The target is the putative early transcription factor 70 kDa subunit (VETF small subunit) from Clostridium, or possibly one domain of it.

Target sequence: MGKFNSVKRKIYFKIYKRRENTNITKIIKNSMYVKQNINNESVIGYIKFINEIDIPSRNLCKNIIIETYKEIKKNINVKDSIKSDLRILLECKGVSFIY

Starting nanobody (VHH) binder, numbered sequentially rather than by an antibody scheme: ELQLVESGGGLVQAGGSLTVSCAASFFTLLYFKVGWSRQAPGKERELVAGIRTKGRTYYADTVKGRFTISRDNAKNTLYLQMNSLKPEDTAMYYCAVIQRPLLQRRDEYYWGQGTQVTVSG

The two are predicted to dock like this:
Amino acid sequence: MGKFNSVKRKIYFKIYKRRENTNITKIIKNSMYVKQNINNESVIGYIKFINEIDIPSRNLCKNIIIETYKEIKKNINVKDSIKSDLRILLECKGVSFIY
Amino acid sequence: ELQLVESGGGLVQAGGSLTVSCAASFFTLLYFKVGWSRQAPGKERELVAGIRTKGRTYYADTVKGRFTISRDNAKNTLYLQMNSLKPEDTAMYYCAVIQRPLLQRRDEYYWGQGTQVTVSG
């Protein structure tokens, strides 16, 4: 009984770690991409990406997303409503930031 | 803060139809995963329909084929069309934003005050 539970935990942990690494890569890629061309369309795309992804709890991911949000926030060409949508989404996801 | 206001509930005969609406404020509904939950007296709240940002829909088995979720971007409003209503559909219906916080493995729901649907038969 103990070994059966241990094997199941190892399998689930391996699957979880693989998904986490994939999501870290996606967050890095999507965050870099939106920062290269910050506009209403690209930020809407970033919002949709963040909404659909499970964000790993690692500080690297939180910091990348927070830094990306700060870049978007200061860009005067992005509508305030789109900035607000991203802020609300990040709050719902549990990404804290100080502003 | 996000705000959701449900409306359109009422009393309807079994076999009838009803549409409930949900107006969203302070965020753009289209960009969020949203849905409809219901809670009947003495029962746990259950998600009955959902729609993702890319448009894929979900329906609970108990309502599949009878209920249709949709949204109107111009009005920032989510809808639930309920057909072939049964007395067991009687419940408070809540519009919900569905999110998984980074420190949790389960979805959390952010919803309004609800609208009552009563099906008499």

Nothing here comes from experiment: all structures and effects on binding are computational predictions.

Is F32M, in the binder's CDR1, a predicted upgrade? No, a large downgrade. In the starting design, F32 rests against I88 and L89, a hydrophobic patch on a target helix. With methionine there, the model cannot place the binder reliably. Methionine is also hydrophobic, so the patch may need the broad, rigid surface of the ring as well.

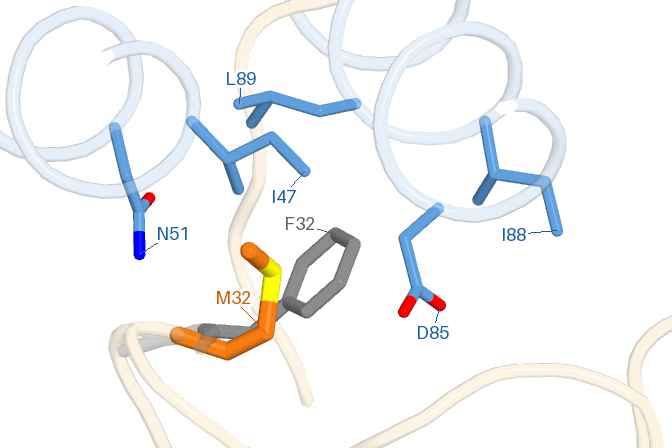
F32M beside target I47, N51, D85, I88 and L89, laid onto the earlier pose, with the old side chain gray, the new one orange and target residues blue. Dashes in these pictures mark polar contacts in a single prediction; a bond that most other predictions lack is treated as absent in the text.

Does T28N, in CDR1, weaken predicted binding? Yes, it does, severely. Binder T28 hydrogen-bonds to target D85 through both backbone and side chain, whereas the variant has no dependable binding pose. Asparagine can donate hydrogen bonds too, but its polar group sits farther from the backbone, which probably spoils the close fit to the carboxylate.

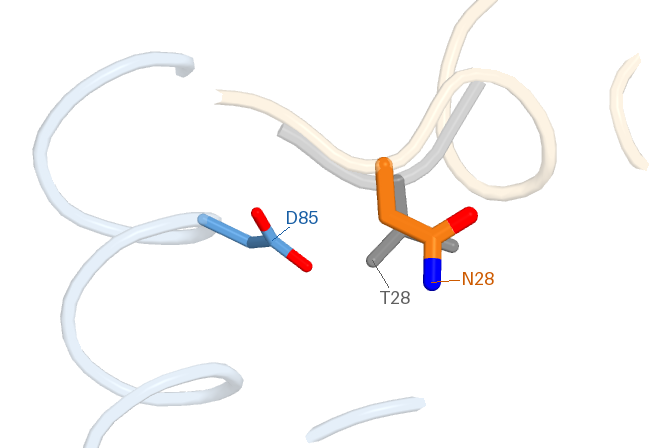
T28N shown with target D85.

How do F32P in CDR1 and L103I in CDR3 together affect predicted affinity: are they enhancing, neutral or detrimental? Strongly detrimental. Binder F32 lies against target I88 and L89, while binder L103 only grazes target S57. The edited binder finds no clear placement. Proline removes the aromatic ring and constrains the backbone, making it the likelier cause, though this step does not separate the edits.

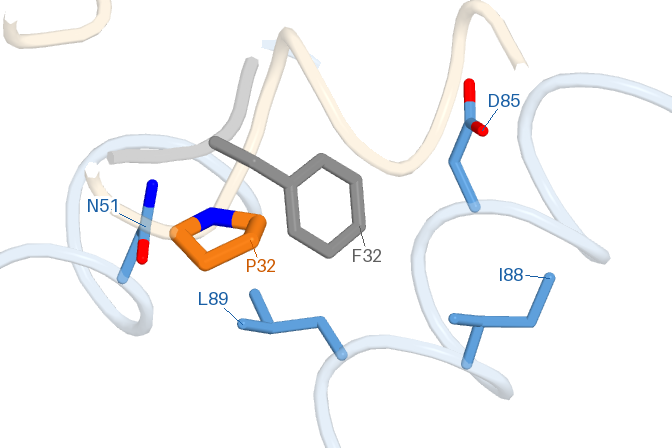
F32P laid onto the earlier pose, with target N51, D85, I88 and L89.

Is F32G in CDR1, paired with R52H in CDR2, an upgrade in the model? No, a steep downgrade, with no trustworthy pose. Glycine offers no side chain to cover target I88 and L89. Histidine, shorter than arginine and mostly uncharged, is unlikely to keep the salt bridge from binder R52 to target E52. Either loss could contribute.

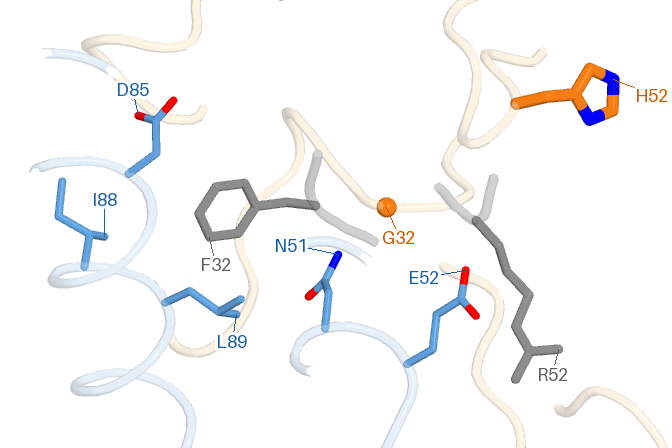
F32G and R52H with target N51, E52, D85, I88 and L89.

Does P101L, in CDR3, weaken computed binding? Yes, it does, though less drastically than the preceding edits. Binder P101 only brushes target C92 and K93, and the variant's placement is uncertain, so contacts do not explain the loss. Proline may help by holding the loop in shape.

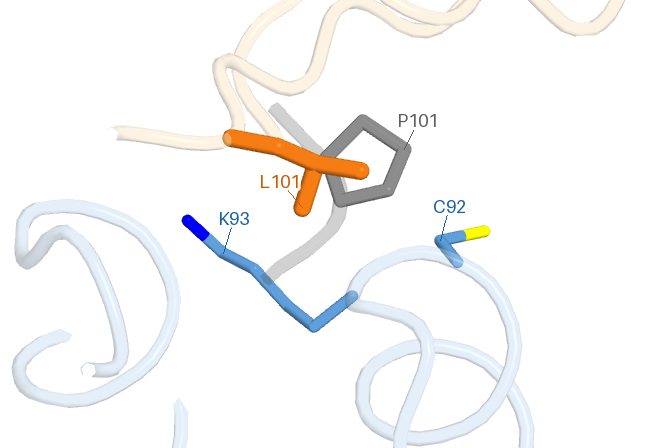
P101L next to target C92 and K93.

Is the expected effect of F27H in CDR1 plus R100Y in CDR3 enhancing, neutral or detrimental? Highly detrimental. Binder F27 makes only glancing contact with target D85 and I88, while binder R100 forms a salt bridge with D54 in a target loop. No reliable complex emerges after the edits. Tyrosine lacks the charge for that bridge, but the smaller, more polar ring at position 27 may share the blame.

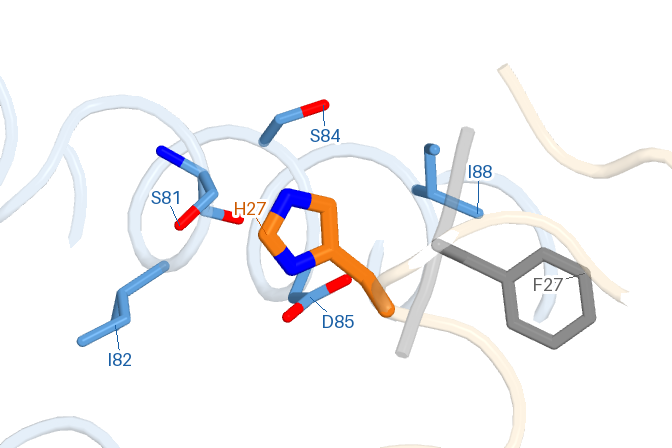
F27H laid onto the earlier pose, near target S81, I82, S84, D85 and I88.

Is T28R combined with R100Y a predicted upgrade? No, a major downgrade, and the model settles on no convincing pose. The edits replace the binder hydroxyl that bonds to target D85 and the positive charge that pairs with target D54. Arginine might seem a good partner for D85, but it is probably too long to sit where threonine does. Neither edit is tested alone here.

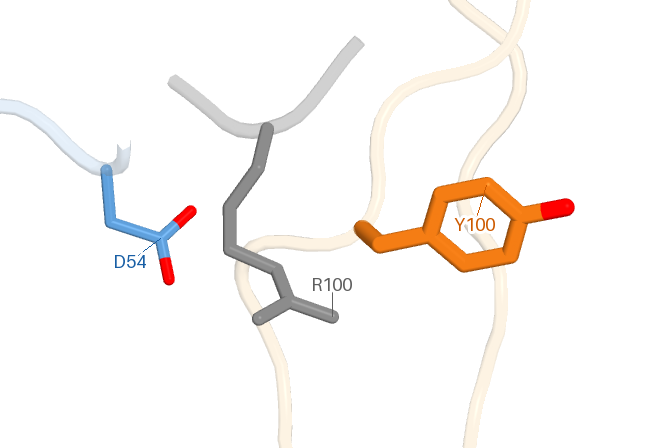
R100Y laid onto the earlier pose, with target D54.

Does F27W, in CDR1, weaken modelled binding? Yes, it does, by a wide margin. Binder F27 scarcely reaches target D85 and I88, yet with tryptophan the binder cannot be placed with confidence. Such light contacts do not account for the result. The larger ring may disturb the shape of CDR1, which also carries T28 and F32.

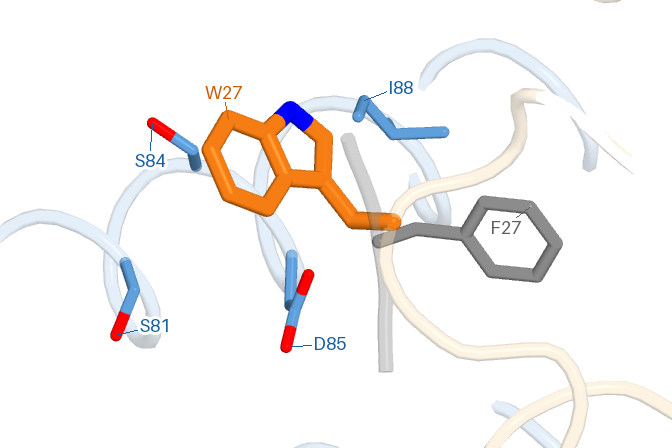
F27W with target S81, S84, D85 and I88.

How would you classify R100E for predicted affinity: enhancing, neutral or detrimental? Sharply detrimental. The binder arginine that pairs with target D54 becomes an acid, and no well-defined pose remains. The likely reason is that attraction between opposite charges gives way to repulsion between carboxylates.

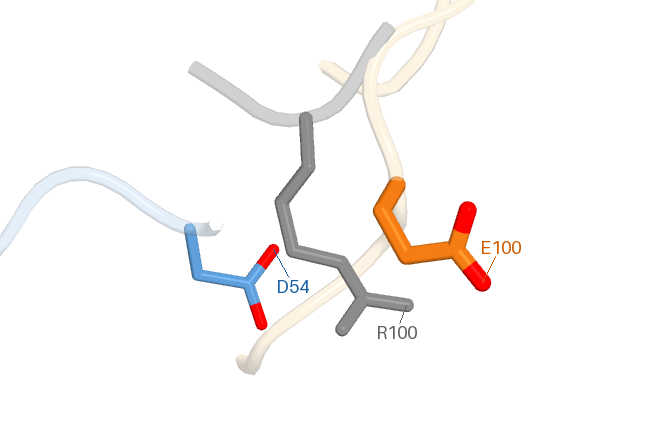
R100E shown with target D54.

Is T28N in CDR1, together with Q99T in CDR3, a computed upgrade? No, a large downgrade, with the binding mode unresolved. Before the edits, binder T28 bonds to target D85, and binder Q99 hydrogen-bonds to target N51 and K93 while lying against C92. Threonine is probably too short to span those partners. However, T28N is very damaging alone, so the cost of Q99T is unknown.

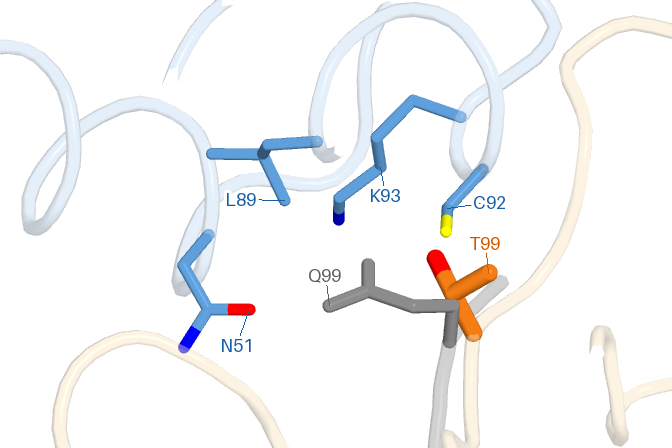
Q99T among target N51, L89, C92 and K93.

Do Q99W and L102N, both in CDR3, weaken predicted binding? Yes, they do, greatly. Binder Q99 bonds to target N51 and K93. Binder L102 nestles among target I55, S57, K62, G94 and V95, with a backbone-to-backbone hydrogen bond to K93. The variant has no credible pose. Tryptophan may crowd a polar site, and asparagine may be a poor substitute for leucine's nonpolar surface, but their effects cannot be told apart.

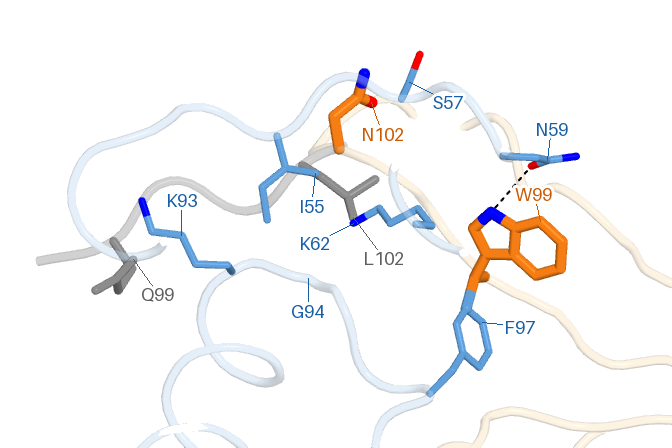
L102N and Q99W with target I55, S57, N59, K62, K93, G94 and F97.

Are L30E and K33R, made together in CDR1, enhancing, neutral or detrimental for modelled affinity? Enhancing. Binder L30 has no steady partner, whereas E30 forms a salt bridge with K48 on a target helix. Binder K33 hardly meets target N51, whereas R33 makes a hydrogen bond with it involving the backbone.

Elsewhere, binder L2, F32 and T53 gain packing against target I88, D85 and K48, respectively, while binder R105 loses its contact with target Y16. The added polar links plausibly drive the gain, though neither edit can take sole credit. Both are carried forward, and this variant replaces the start as the best design so far.

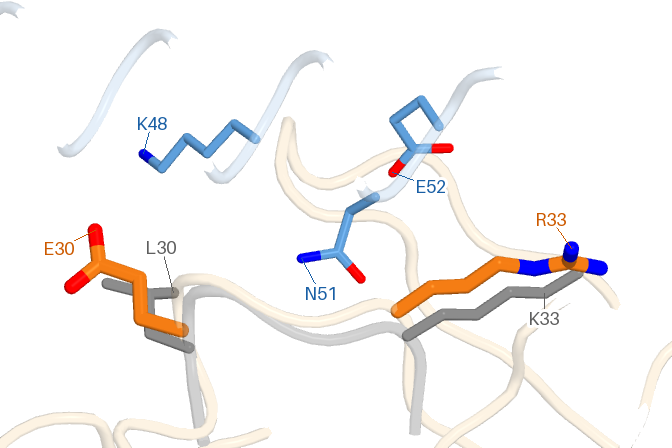
L30E and K33R with target K48, N51 and E52.

Is T28H a predicted upgrade on the best design so far? No, a severe downgrade. Binder T28 still holds target D85 through backbone and side-chain hydrogen bonds, and histidine leaves the binder without a reliable placement. As with asparagine, being polar is not enough, which suggests that the site needs threonine's compact geometry.

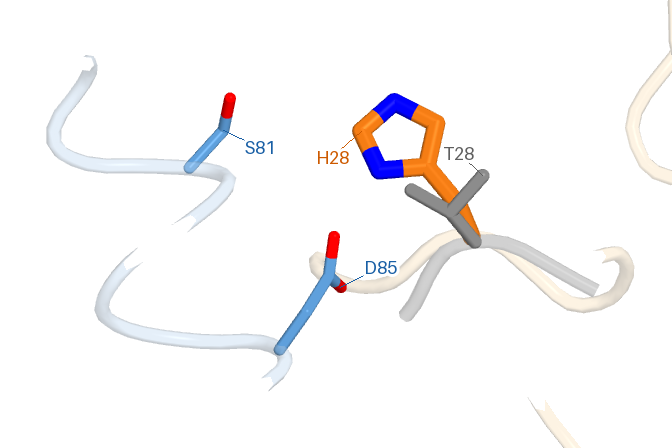
T28H beside target S81 and D85.

Does R52K, in CDR2, weaken expected binding? No, it strengthens it. In the best design so far, binder R52 leans on target E52 without the salt bridge it has at the start, and K52 only skims that residue. Less contact does not explain a better result. Lysine may keep a useful positive charge near the acid while taking up less room. R52K is kept alongside L30E and K33R.

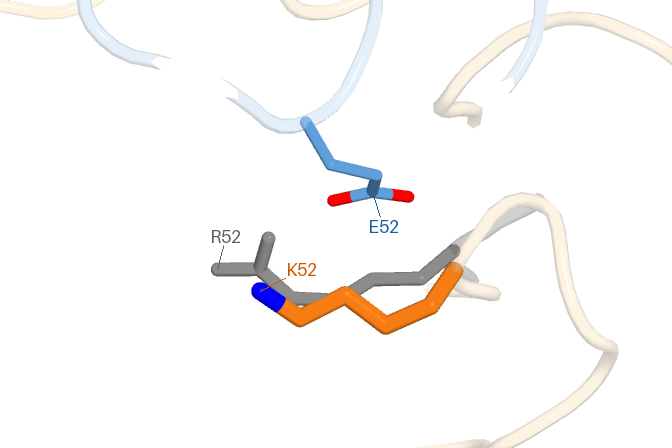
Binder edit R52K with target E52.

Is the effect of L102Y, in CDR3, on computed affinity enhancing, neutral or detrimental? Detrimental. Binder L102 sits against target I55 and K62 and shares a backbone hydrogen bond with K93. Y102 lies against target E20, D54, I55 and P56 and lacks that bond.

Its neighbors shift too: binder P101 leaves target K93, binder L103 meets target Y16, and binder Y109 touches target C92 and bonds to its backbone. The larger ring seems to rearrange the loop's grip, with the new contacts failing to repay those lost at target K93. Leucine stays.

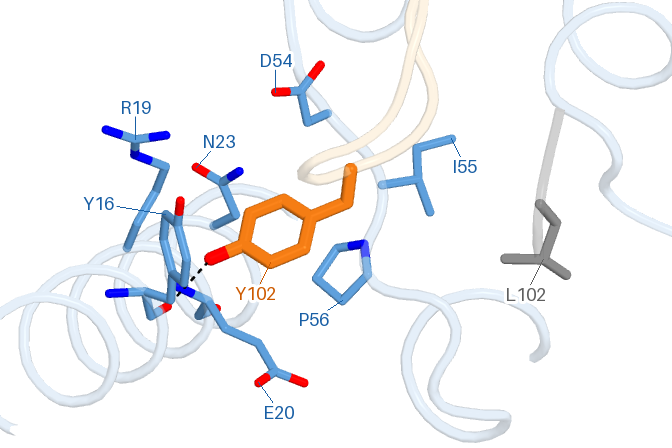
L102Y with target Y16, R19, E20, N23, D54, I55 and P56, the old binder laid onto the new pose.

Is L103G, in CDR3, an upgrade in the predictions? Yes, an upgrade. Binder L103 rests on target S57, whereas G103 forms a backbone-to-backbone hydrogen bond with I55 in the same target loop. Binder Y31 also picks up contact with target K48. Glycine's small size and flexibility probably let the main chains come close enough to pair. L103G joins the best design so far.

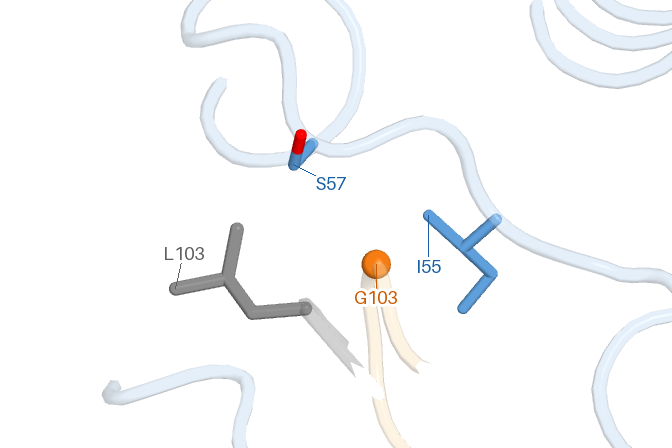
L103G alongside target I55 and S57.

Do Y31S in CDR1 and R100Y in CDR3 weaken modelled binding? Yes, they do, heavily. Binder Y31 spreads across target I44, K48 and D85 and has a backbone hydrogen bond to N51. Binder R100 pairs with target D54 and has a backbone hydrogen bond to K93. The variant yields no dependable complex. Losing either the ring at 31 or the charge at 100 could be responsible, as could both.

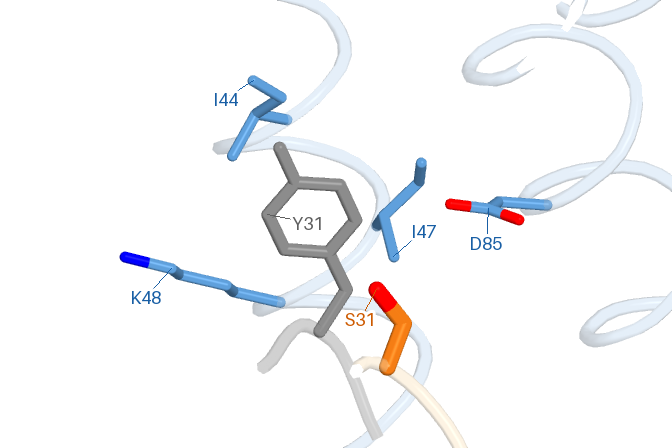
Y31S with target I44, I47, K48 and D85.

Where does R105H, in CDR3, fall for predicted affinity: enhancing, neutral or detrimental? Neutral. Binder R105 has no lasting target contact in the best design so far, while H105 settles against target Y16. That contact brings no clear benefit, perhaps because it is peripheral to the main interface. Arginine is retained.

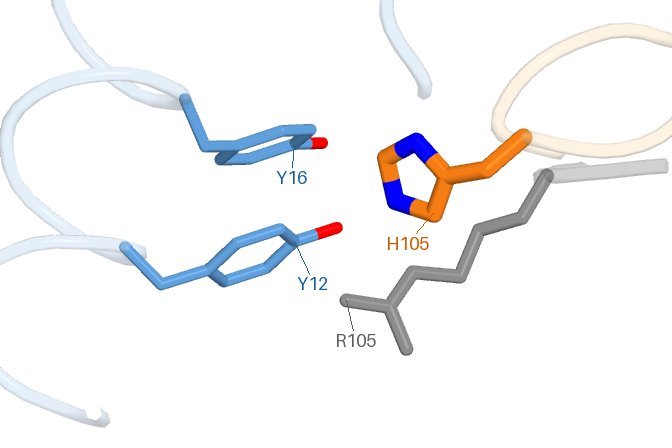
R105H near target Y12 and Y16.

Is T53H, in CDR2, a computed upgrade? No, a large downgrade. Binder T53 fits against target K48, N51 and E52, bonding to E52 through both backbone and side chain. H53 keeps only the packing against E52. The salt bridge from binder E30 to target K48 also disappears, as does the packing of binder R33 and P101 against target E52 and K93, respectively. The ring probably cannot fit where the small hydroxyl side chain does, and so unsettles the wider interface.

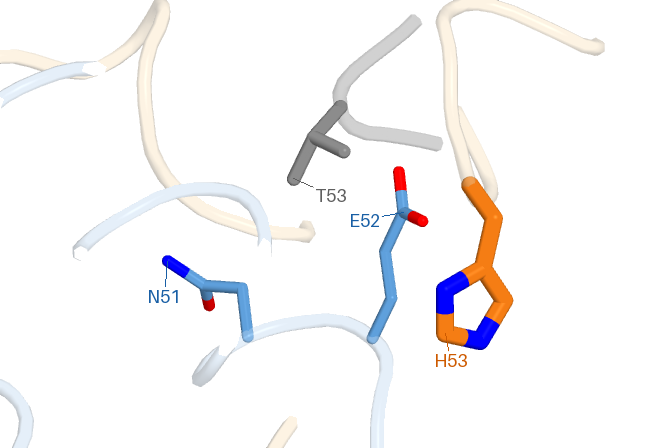
T53H with target N51 and E52, the old binder laid onto the new pose.

The best design overall carries L30E, K33R, R52K and L103G. It ranks far above the start in the predictions, and its interface is modelled with confidence.

Final sequence: ELQLVESGGGLVQAGGSLTVSCAASFFTLEYFRVGWSRQAPGKERELVAGIKTKGRTYYADTVKGRFTISRDNAKNTLYLQMNSLKPEDTAMYYCAVIQRPLGQRRDEYYWGQGTQVTVSG

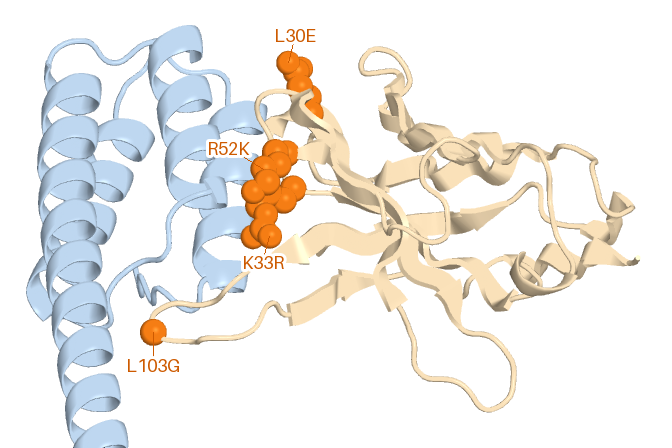
The whole final complex, with the target pale blue, the binder pale orange and the side chains that differ from the start as orange spheres.

Against this target's helices, the predictions favor a CDR1 with a compact threonine at 28 to bond with target D85, and aromatic rings at 31 and 32 to cover target I44, K48, I88 and L89. They also favor complementary charges: glutamate at 30 for target K48, together with arginine at 33, which forms a salt bridge with target E52 in the final model. In CDR2, that same acid is best served by threonine at 53 and lysine at 52, which rests against it in the final complex.

In CDR3, the favored design has glutamine at 99 linking target N51 and K93, arginine at 100 facing target D54, and proline at 101. Leucine at 102 and glycine at 103 bond through their backbones to target K93 and I55, respectively. Binder L2 and Y110 add packing against target I88 and C92, while binder position 105 tolerates either arginine or histidine.

The predictions disfavor larger side chains in place of binder T28 or T53, loss of the ring at 32, an acid at 100, tryptophan at 27, leucine at 101 and tyrosine at 102. Among these variants, close fit, matched charge and backbone pairing appear to count for more than added bulk.